Designing an antibody Fv against a bacterial PD-(D/E)XK nuclease superfamily protein

The target is a bacterial PD-(D/E)XK nuclease superfamily protein: MEDATSHGRIDMAVLHAGRVFLFEFKVVDRQATGQALRQIKDRGYADKYRARGEPIHLVGIEFGRAERNVVGFEVETLGG

The starting binder, with its heavy chain (HC) and light chain (LC) each numbered sequentially, is: VH: QITLKESGPTLVKPTQTLTLTCTFSGFSLSTFGTAVSWIRQPPGKALEWLASIYSNGNKDYNPSLKSRLTVTKDTSKNQVVLTMTNMDPVDTATYYCAREYYYPFQYWGQGTLVTVSS VL: DIQMTQSPSSLSTSVGDRVTITCRASQDIDDDLAWYQQKPGKAPKLLIYDASYLLSGVASRFSGSGSGTDFTFTISSLQPEDVATYFCQQYDKLPLTFGQGTKLEIK

This is the structural model for those sequences.
């Protein structure tokens, strides 16, 4: 489920088994440096889900253009 | 507290090989997504990115200089080493190492001026 | 390679004035654009990332805007300590590239 915030739109939000998963994908020309996860946090994508009281998993995924594969996968969990 | 510091010779002759060491503290290059990069600045000119080495051991080089550059790391010593072959007077510059994680280049060393002259 | 072109190359203005510096990328770089401040003999200091996000601890008089190819850096009210060279950097594509810089002075 795609969702919009005041700073843009998260790529995908999944509500499952009492947890919230927020995904951001970024295509990069280099190795991962944490940009996707940073963008989830900077843009406040979790804010509208905080009142639910469920754990929120922020999932940053970076896809390497040259590698044609995932080069970054990071998860940070907020509260519950 | 995150710090980085460049060390190595400040004067080299044309054709010689330059070896610079970046010694850092306050972070580990074993942390996923972390990169240490070398960037130089000729006097009065723009910064030029040279190379990056990542926590996973992968490397990226500026294509215009790739044949002359080698970057390596020693994670146990918190060091990154740059080697640049066939130095020329146009390579005279201040050489910086900098860390990238989450943000672009947030943490920089103070830089070391390398002069290439006969 | 993505060329970053800044204007003006230098600027002299008065304390309290609004300062505007522009940066143009030769290709679309989305918002993967940083602004740095550099004082003589010092390493660059990151001020702004992702075109418009102010790094924590940076004074609020600094701001940035833009996306794609055209970017603007603004100092809302120039202070004496802002005398420096300012430059942009793209980190969308390799090689990472920097603008030539704008030297800012006070009259």
């Amino acid at each position: 489920m795609e969702d919009a915030t005041s700073h843009g739109r998260i790529d995908m939000a999944v509500l499952h088994a009492g947890r919230v998963f927020l995904f951001e994908f970024k295509v990069v020309d280099r190795q991962a440096t944490g940009q996707a996860l940073r963008q989830i946090k900077d843009r406040g994508y979790a804010d509208k889900y905080r009142a639910r009281g469920e754990p929120i998993h922020l999932v940053g995924i970076e896809f390497g253009r040259a590698e044609r594969n995932v080069v970054g996968f990071e998860v940070e969990t907020l509260g519950g | 507290q995150i710090t980085l510091k460049e060390s190595g010779p400040t004067l080299v002759k044309p054709t010689q090989t330059l070896t610079l060491t970046c010694t850092f503290s306050g972070f580990s290059l074993s942390t996923f997504g972390t990169a240490v990069s070398w960037i130089r600045q000729p006097p009065g000119k723009a910064l030029e990115w040279l190379a990056s080495i990542y926590s996973n051991g992968n490397k990226d080089y500026n294509p215009s200089l790739k044949s002359r550059l080698t970057v390596t790391k020693d994670t146990s010593k918190n060091q990154v080493v740059l080697t640049m072959t066939n130095m020329d007077p146009v390579d005279t510059a201040t050489y910086y190492c900098a860390r990238e994680y989450y943000y672009p280049f947030q943490y920089w060393g103070q830089g070391t001026l390398v002069t290439v002259s006969s | 390679d993505i060329q970053m072109t800044q204007s003006p190359s230098s600027l002299s203005t008065s304390v309290g004035d609004r300062v505007t510096i522009t940066c143009r990328a030769s290709q679309d770089i989305d918002d993967d654009l940083a602004w740095y401040q550099q004082k003589p003999g010092k390493a660059p200091k990151l001020l702004i990332y992702d075109a418009s996000y102010l790094l924590s601890g940076v004074a609020s008089r600094f701001s940035g805007s833009g996306s794609g190819t055209d970017f603007t850096f603004t100092i809302s009210s120039l202070q004496p300590e802002d005398v420096a060279t300012y430059f942009c950097q793209q980190y969308d594509k390799l090689p990472l590239t920097f603008g030539q810089g704008t030297k800012l002075e006070i009259k």

Every structure and outcome here is a computed prediction, and no binding has been measured.

1. What is the expected effect of HC N58→A + LC Y91→V relative to the starting design? Binding is likely improved, and this design becomes the running best. In CDR-H2, HC A58 gives up a hydrogen bond to target Q31 but still rests against it. In CDR-L3, a tyrosine that only grazes target Q35 becomes a valine whose backbone hydrogen-bonds to target R30, and neighboring LC D92 settles against target V28 and D29. These gains may outweigh the losses, which include a salt bridge from LC D50 to target R43.

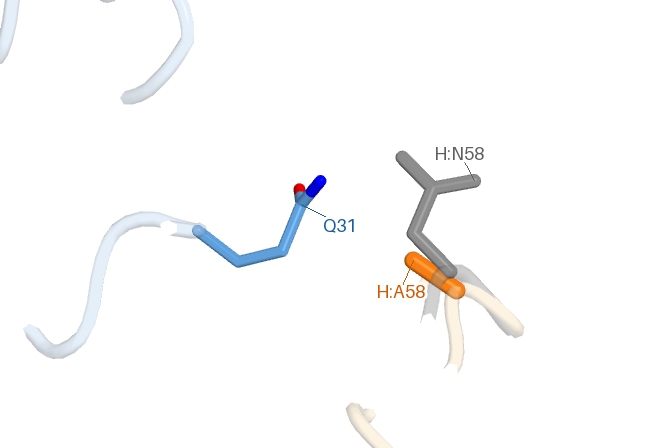
HC N58→A beside target Q31, with the old side chain in gray, the new one in orange and the target in blue. Only one of the repeated predictions is pictured each time, with dashes for its possible hydrogen bonds; some don't hold up in repeat predictions, and the text doesn't count them.

2. Does HC G33→T + LC L94→R make the binder hold the target better? No, it is predicted to bind worse. HC T33 in CDR-H1 reaches target A32, T33 and G34, while LC R94 moves from target R30 to D29. Target R30 gains a salt bridge to HC D60 but loses its bonds to HC E100 and HC Y54. A new positive charge so near this arginine may be what unsettles it.

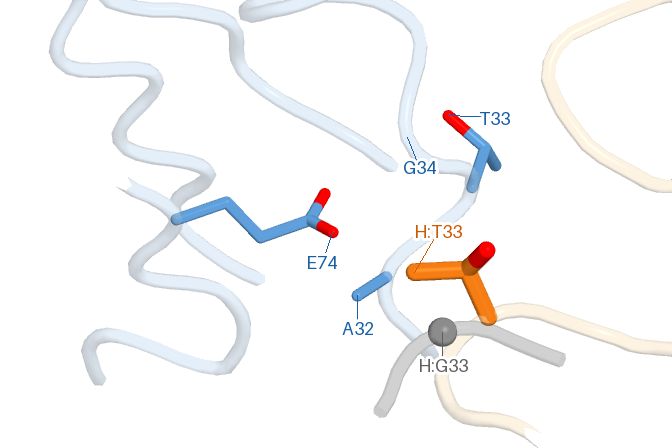
HC G33→T with target A32, T33, G34 and E74.

3. How does binding shift, if at all, with HC N56→T + HC A58→Y + LC D92→E? The prediction shifts downward. HC T56 loses the asparagine's hydrogen bond to target Q31, and HC Y58 simply lies against that residue as alanine does. LC E92 keeps a negative charge near target D29 but drops the aspartate's packing and hydrogen bond, which plausibly leaves repulsion with nothing to offset it.

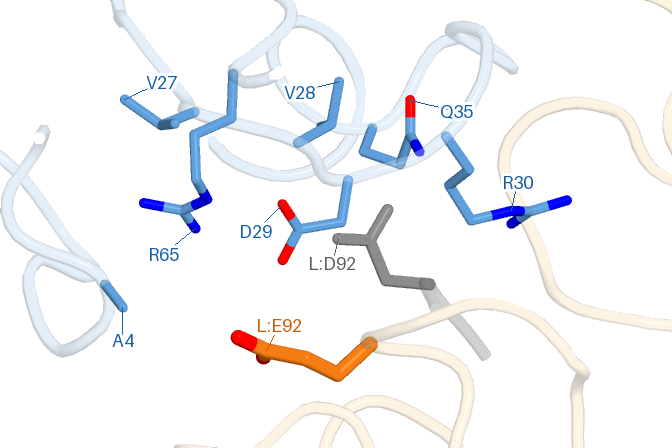
LC D92→E with target V28, D29, R30 and nearby residues.

4. What outcome is expected for HC G33→L + LC V91→Y relative to the running best? Predicted binding improves, and both replacements are kept. Where glycine has no side chain to offer, HC L33 covers target A32 and T33 in a loop and G72 and E74 on a strand. The restored LC Y91 leans on target Q35, and HC Y101 gains packing on target T33 and E74. The added contact probably repays the loss of hydrogen bonds to target R30 and Q31.

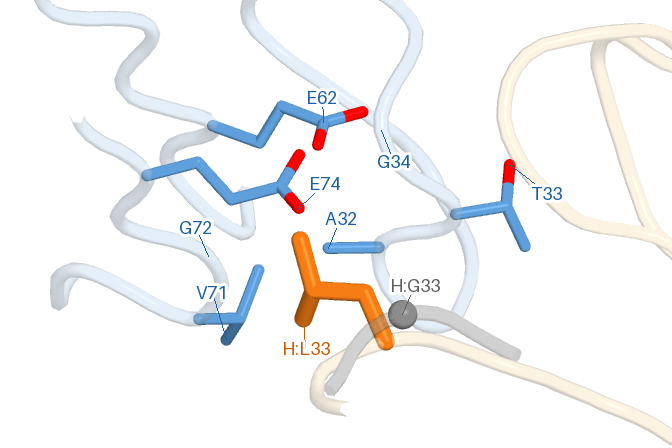
HC G33→L with target A32, T33, G72, E74 and their neighbors.

5. Does HC D60→Q + LC D32→W strengthen binding? No, modelled binding is weaker. HC position 60 sits at the fringe of the interface with either side chain. In CDR-L1, LC W32 lies against target K26 and Q35 but cannot replace the aspartate's salt bridge to that lysine, and LC Y91 slips off target Q35. The lost charge pair is a likely cost.

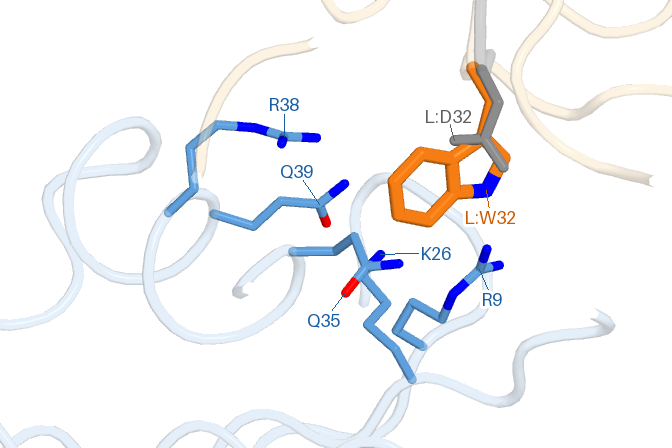
LC D32→W with target K26, Q35 and surrounding residues.

6. Which way, if any, does binding move with HC Y103→F + LC D50→P + LC L94→I? It is predicted to fall sharply. No reliable complex emerges, so only the old contacts offer clues: HC Y103 in CDR-H3 rests on target R38, LC D50 in CDR-L2 forms a salt bridge with it, and LC L94 touches target R30. Proline removes that charge and may distort its loop, though the three effects cannot be separated.

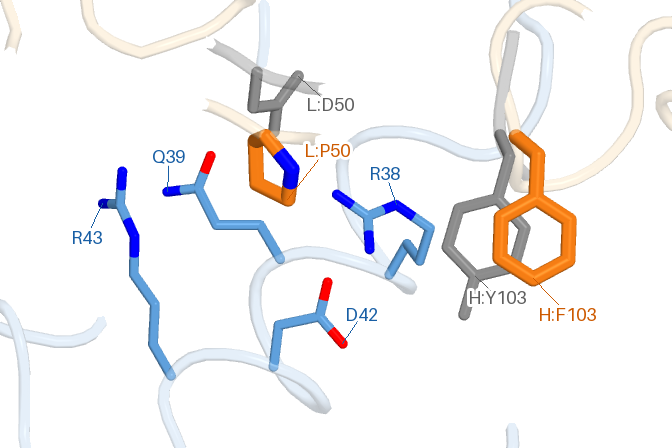
LC D50→P + HC Y103→F with target R38, Q39, D42 and R43.

7. How is LC D50→W + LC K93→N expected to compare with the running best? Binding is likely much impaired. LC W50 lies across target R38 and Q39 without the salt bridge, and LC N93 scarcely reaches target D29, which the lysine contacts. HC Y102 also loses its hydrogen bond to target K41. Bulk seems a poor substitute for an acid beside this arginine-bearing helix.

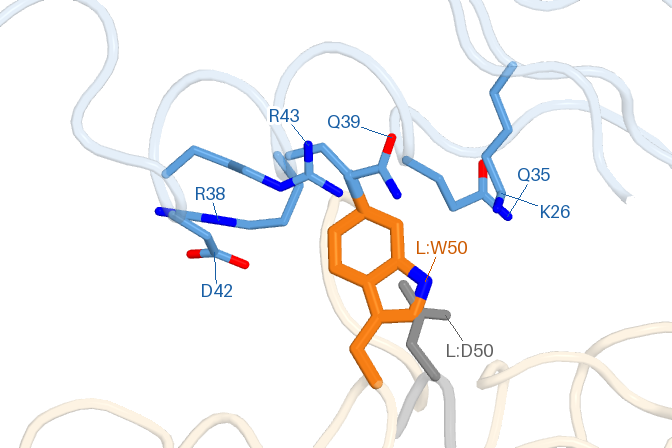
LC D50→W with target R38, Q39, D42, R43 and nearby residues.

8. Is binding any better with HC Y54→F + LC D32→L + LC L96→H? No, it is predicted to be far worse. HC F54 stays on target Q31 and adds T33, while LC position 96 remains marginal. The clearest change is at LC L32, which forfeits the salt bridge to target K26, and LC Y91 again leaves target Q35. As in design 5, this suggests that the target lysine needs an acidic partner.

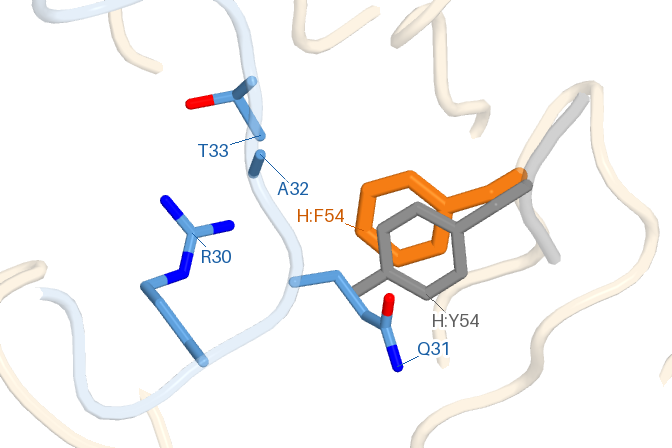
HC Y54→F with target R30, Q31, A32 and T33.

9. How does binding shift, if at all, with HC L33→Q + HC E100→D? Computed binding shifts downward. HC Q33 keeps most of the leucine's contacts, and the shorter HC D100 still pairs with target R30, but both lose their packing on target T33. HC Y102 and LC Y91 also lose packing along the target helix. The looser fit may outweigh the hydrogen bonds regained to target R30 and Q31.

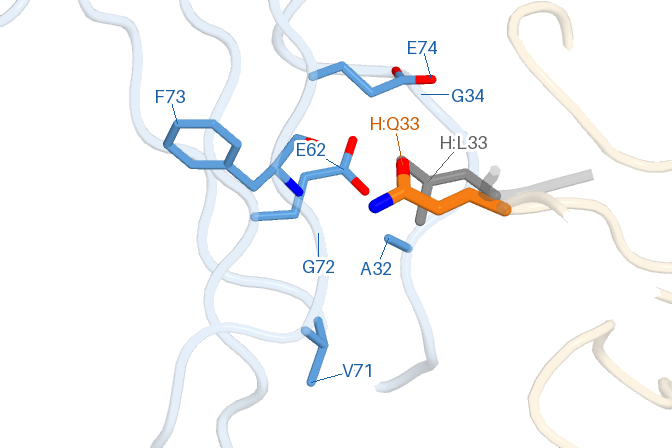
HC L33→Q with target A32, G72, E74 and their neighbors.

10. What is the expected result of HC Y102→K + LC K93→R? Binding is likely far weaker, and the binder cannot be placed with confidence. In the running best, HC Y102 hydrogen-bonds through its backbone to target T33 and R38 and lays its ring along target L37, R38 and K41, while LC K93 touches target D29. A lysine among the helix's positive charges may be repelled, though the LC replacement could also contribute.

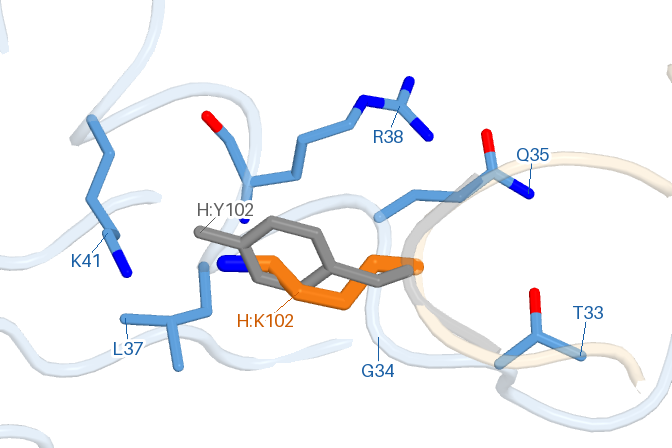
HC Y102→K laid onto the earlier design's pose, with target T33, L37, R38 and K41.

11. Does LC Y49→K + LC L96→W give tighter binding? No, predicted binding is much worse, with no dependable structure to inspect. LC Y49, a framework residue, rests on target R38 and D42 and hydrogen-bonds to the latter. Lysine removes the ring and brings a positive charge near target R38. LC L96 only brushes target R30, and a bulky tryptophan there might crowd the loops. Either could be responsible.

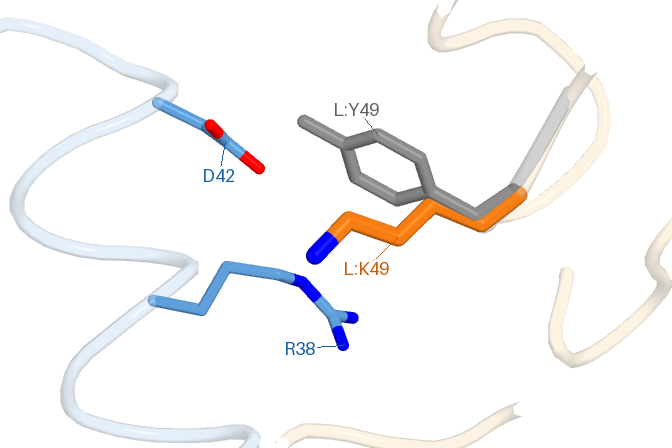
LC Y49→K laid onto the earlier design's pose, with target R38 and D42.

12. Does binding move at all with HC F32→Y + LC K93→Y? The prediction hardly shifts, so the running best stands. HC Y32 trades packing on target F73 for a hydrogen bond to its backbone and contact with target E74. LC Y93 stays on target D29 and also reaches R65. Meanwhile HC L33 and HC Y101 lose some contact with the target strand, so gains and losses may cancel.

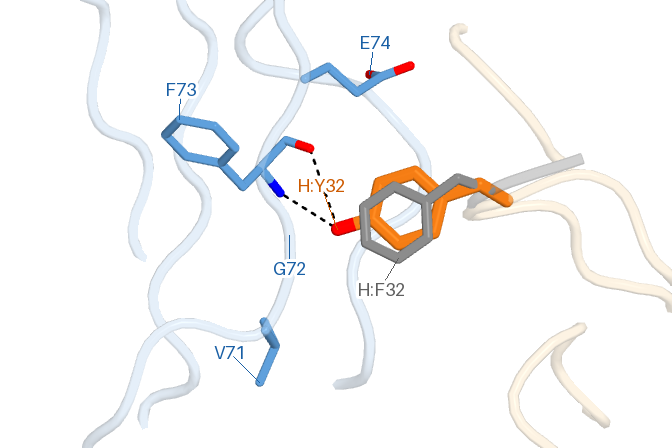
HC F32→Y with target V71, G72, F73 and E74.

13. What outcome is expected for HC L33→Y + HC Y101→R + HC Y102→A? Predicted binding improves, and all three replacements enter the running best. HC Y33 keeps the leucine's contacts and adds a hydrogen bond to the backbone of target F73. HC R101 forms a salt bridge with target E74 in place of the tyrosine's hydrogen bond and packing. HC A102 lets go of target L37 and K41 but keeps its backbone bonds to target T33 and R38, so the ring appears dispensable in this combination.

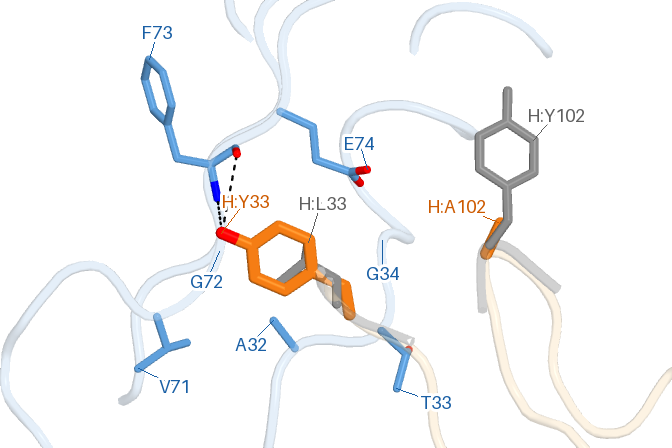
HC L33→Y + HC Y102→A with target A32 to G34 and V71 to E74.

14. Does HC Y54→I + HC R101→K make the binder bind better? No, it is predicted to bind far worse. HC I54 still contacts target Q31, but HC K101 loses the salt bridge to target E74 and merely skims T33. Positive charge alone seems insufficient, perhaps because lysine lacks arginine's reach and broad hydrogen-bonding head. Losing the ring at HC position 54 may matter too.

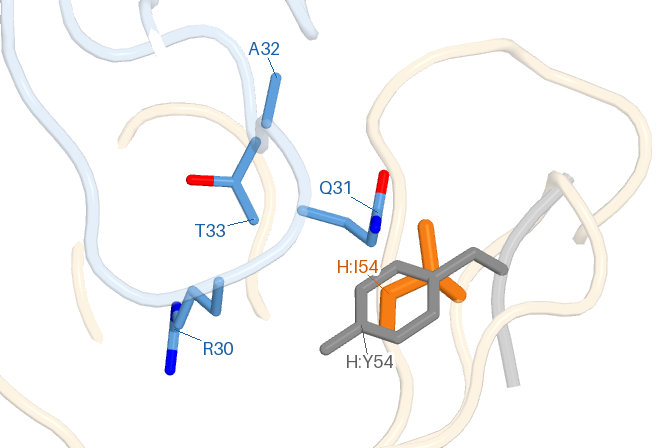
HC Y54→I with target R30, Q31, A32 and T33.

15. How does binding shift, if at all, with HC A102→R + LC Y91→N? It drops steeply in the prediction, and no trustworthy arrangement of the complex results. Like the lysine in design 10, HC R102 would put a long, positive side chain beside target R38. LC N91 also removes the ring that rests on target Q35. Both repulsion and lost packing are plausible causes.

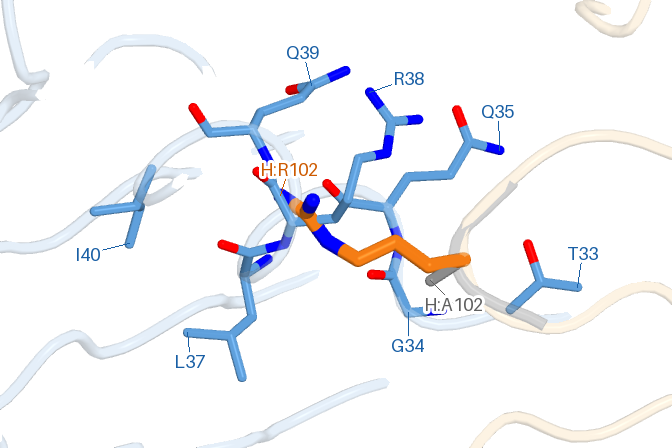
HC A102→R laid onto the earlier design's pose, with target T33, Q35, L37, R38 and their neighbors.

16. What is expected of HC Y33→G + HC R101→D relative to the running best? Binding is likely much impaired. HC G33 gives up nearly all the tyrosine's contacts, although HC F32 takes over some of that surface. HC D101 makes a backbone hydrogen bond to target T33 but cannot form a salt bridge with the equally negative E74. Together these losses probably loosen the grip on the target strand.

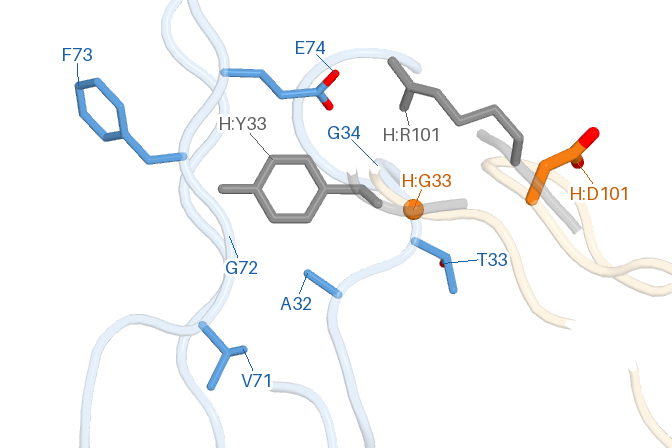
HC Y33→G + HC R101→D with target A32 to G34 and V71 to E74.

Design 13 is the best overall and is predicted to bind far better than the start. It carries HC G33→Y + HC N58→A + HC Y101→R + HC Y102→A, with the starting LC: VH: QITLKESGPTLVKPTQTLTLTCTFSGFSLSTFYTAVSWIRQPPGKALEWLASIYSNGAKDYNPSLKSRLTVTKDTSKNQVVLTMTNMDPVDTATYYCARERAYPFQYWGQGTLVTVSS VL: DIQMTQSPSSLSTSVGDRVTITCRASQDIDDDLAWYQQKPGKAPKLLIYDASYLLSGVASRFSGSGSGTDFTFTISSLQPEDVATYFCQQYDKLPLTFGQGTKLEIK

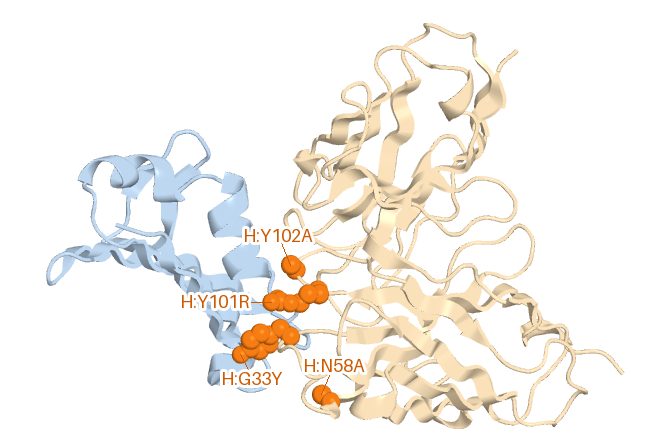
The whole final complex, with the target in pale blue, the binder in pale orange and the side chains that differ from the start as orange spheres.

What does this target want from a binder? Because the replacements come in groups, lessons about single positions are inferences. On the HC, the predictions favor a large residue at position 33, with tyrosine spanning target A32, T33, G72 and E74, and an arginine at 101 to pair with target E74. HC position 102 bonds through its backbone to target T33 and R38, and accepts alanine or tyrosine. HC E100 pairs with target R30, while HC Y54, N56 and A58 surround target Q31.

On the LC, the predictions favor acids facing the target's basic residues: LC D32 for target K26, LC D50 for target R38 and R43, and the unvaried LC D31 for target R43. Tyrosines at LC 49, 53 and 91 and at HC 103 line the target helix. The predictions argue against trading LC D32 or D50 for nonpolar side chains, placing positive charge at HC 102, LC 49 or LC 94 near the target's arginines, and giving up the ring at HC 33 or the arginine at HC 101.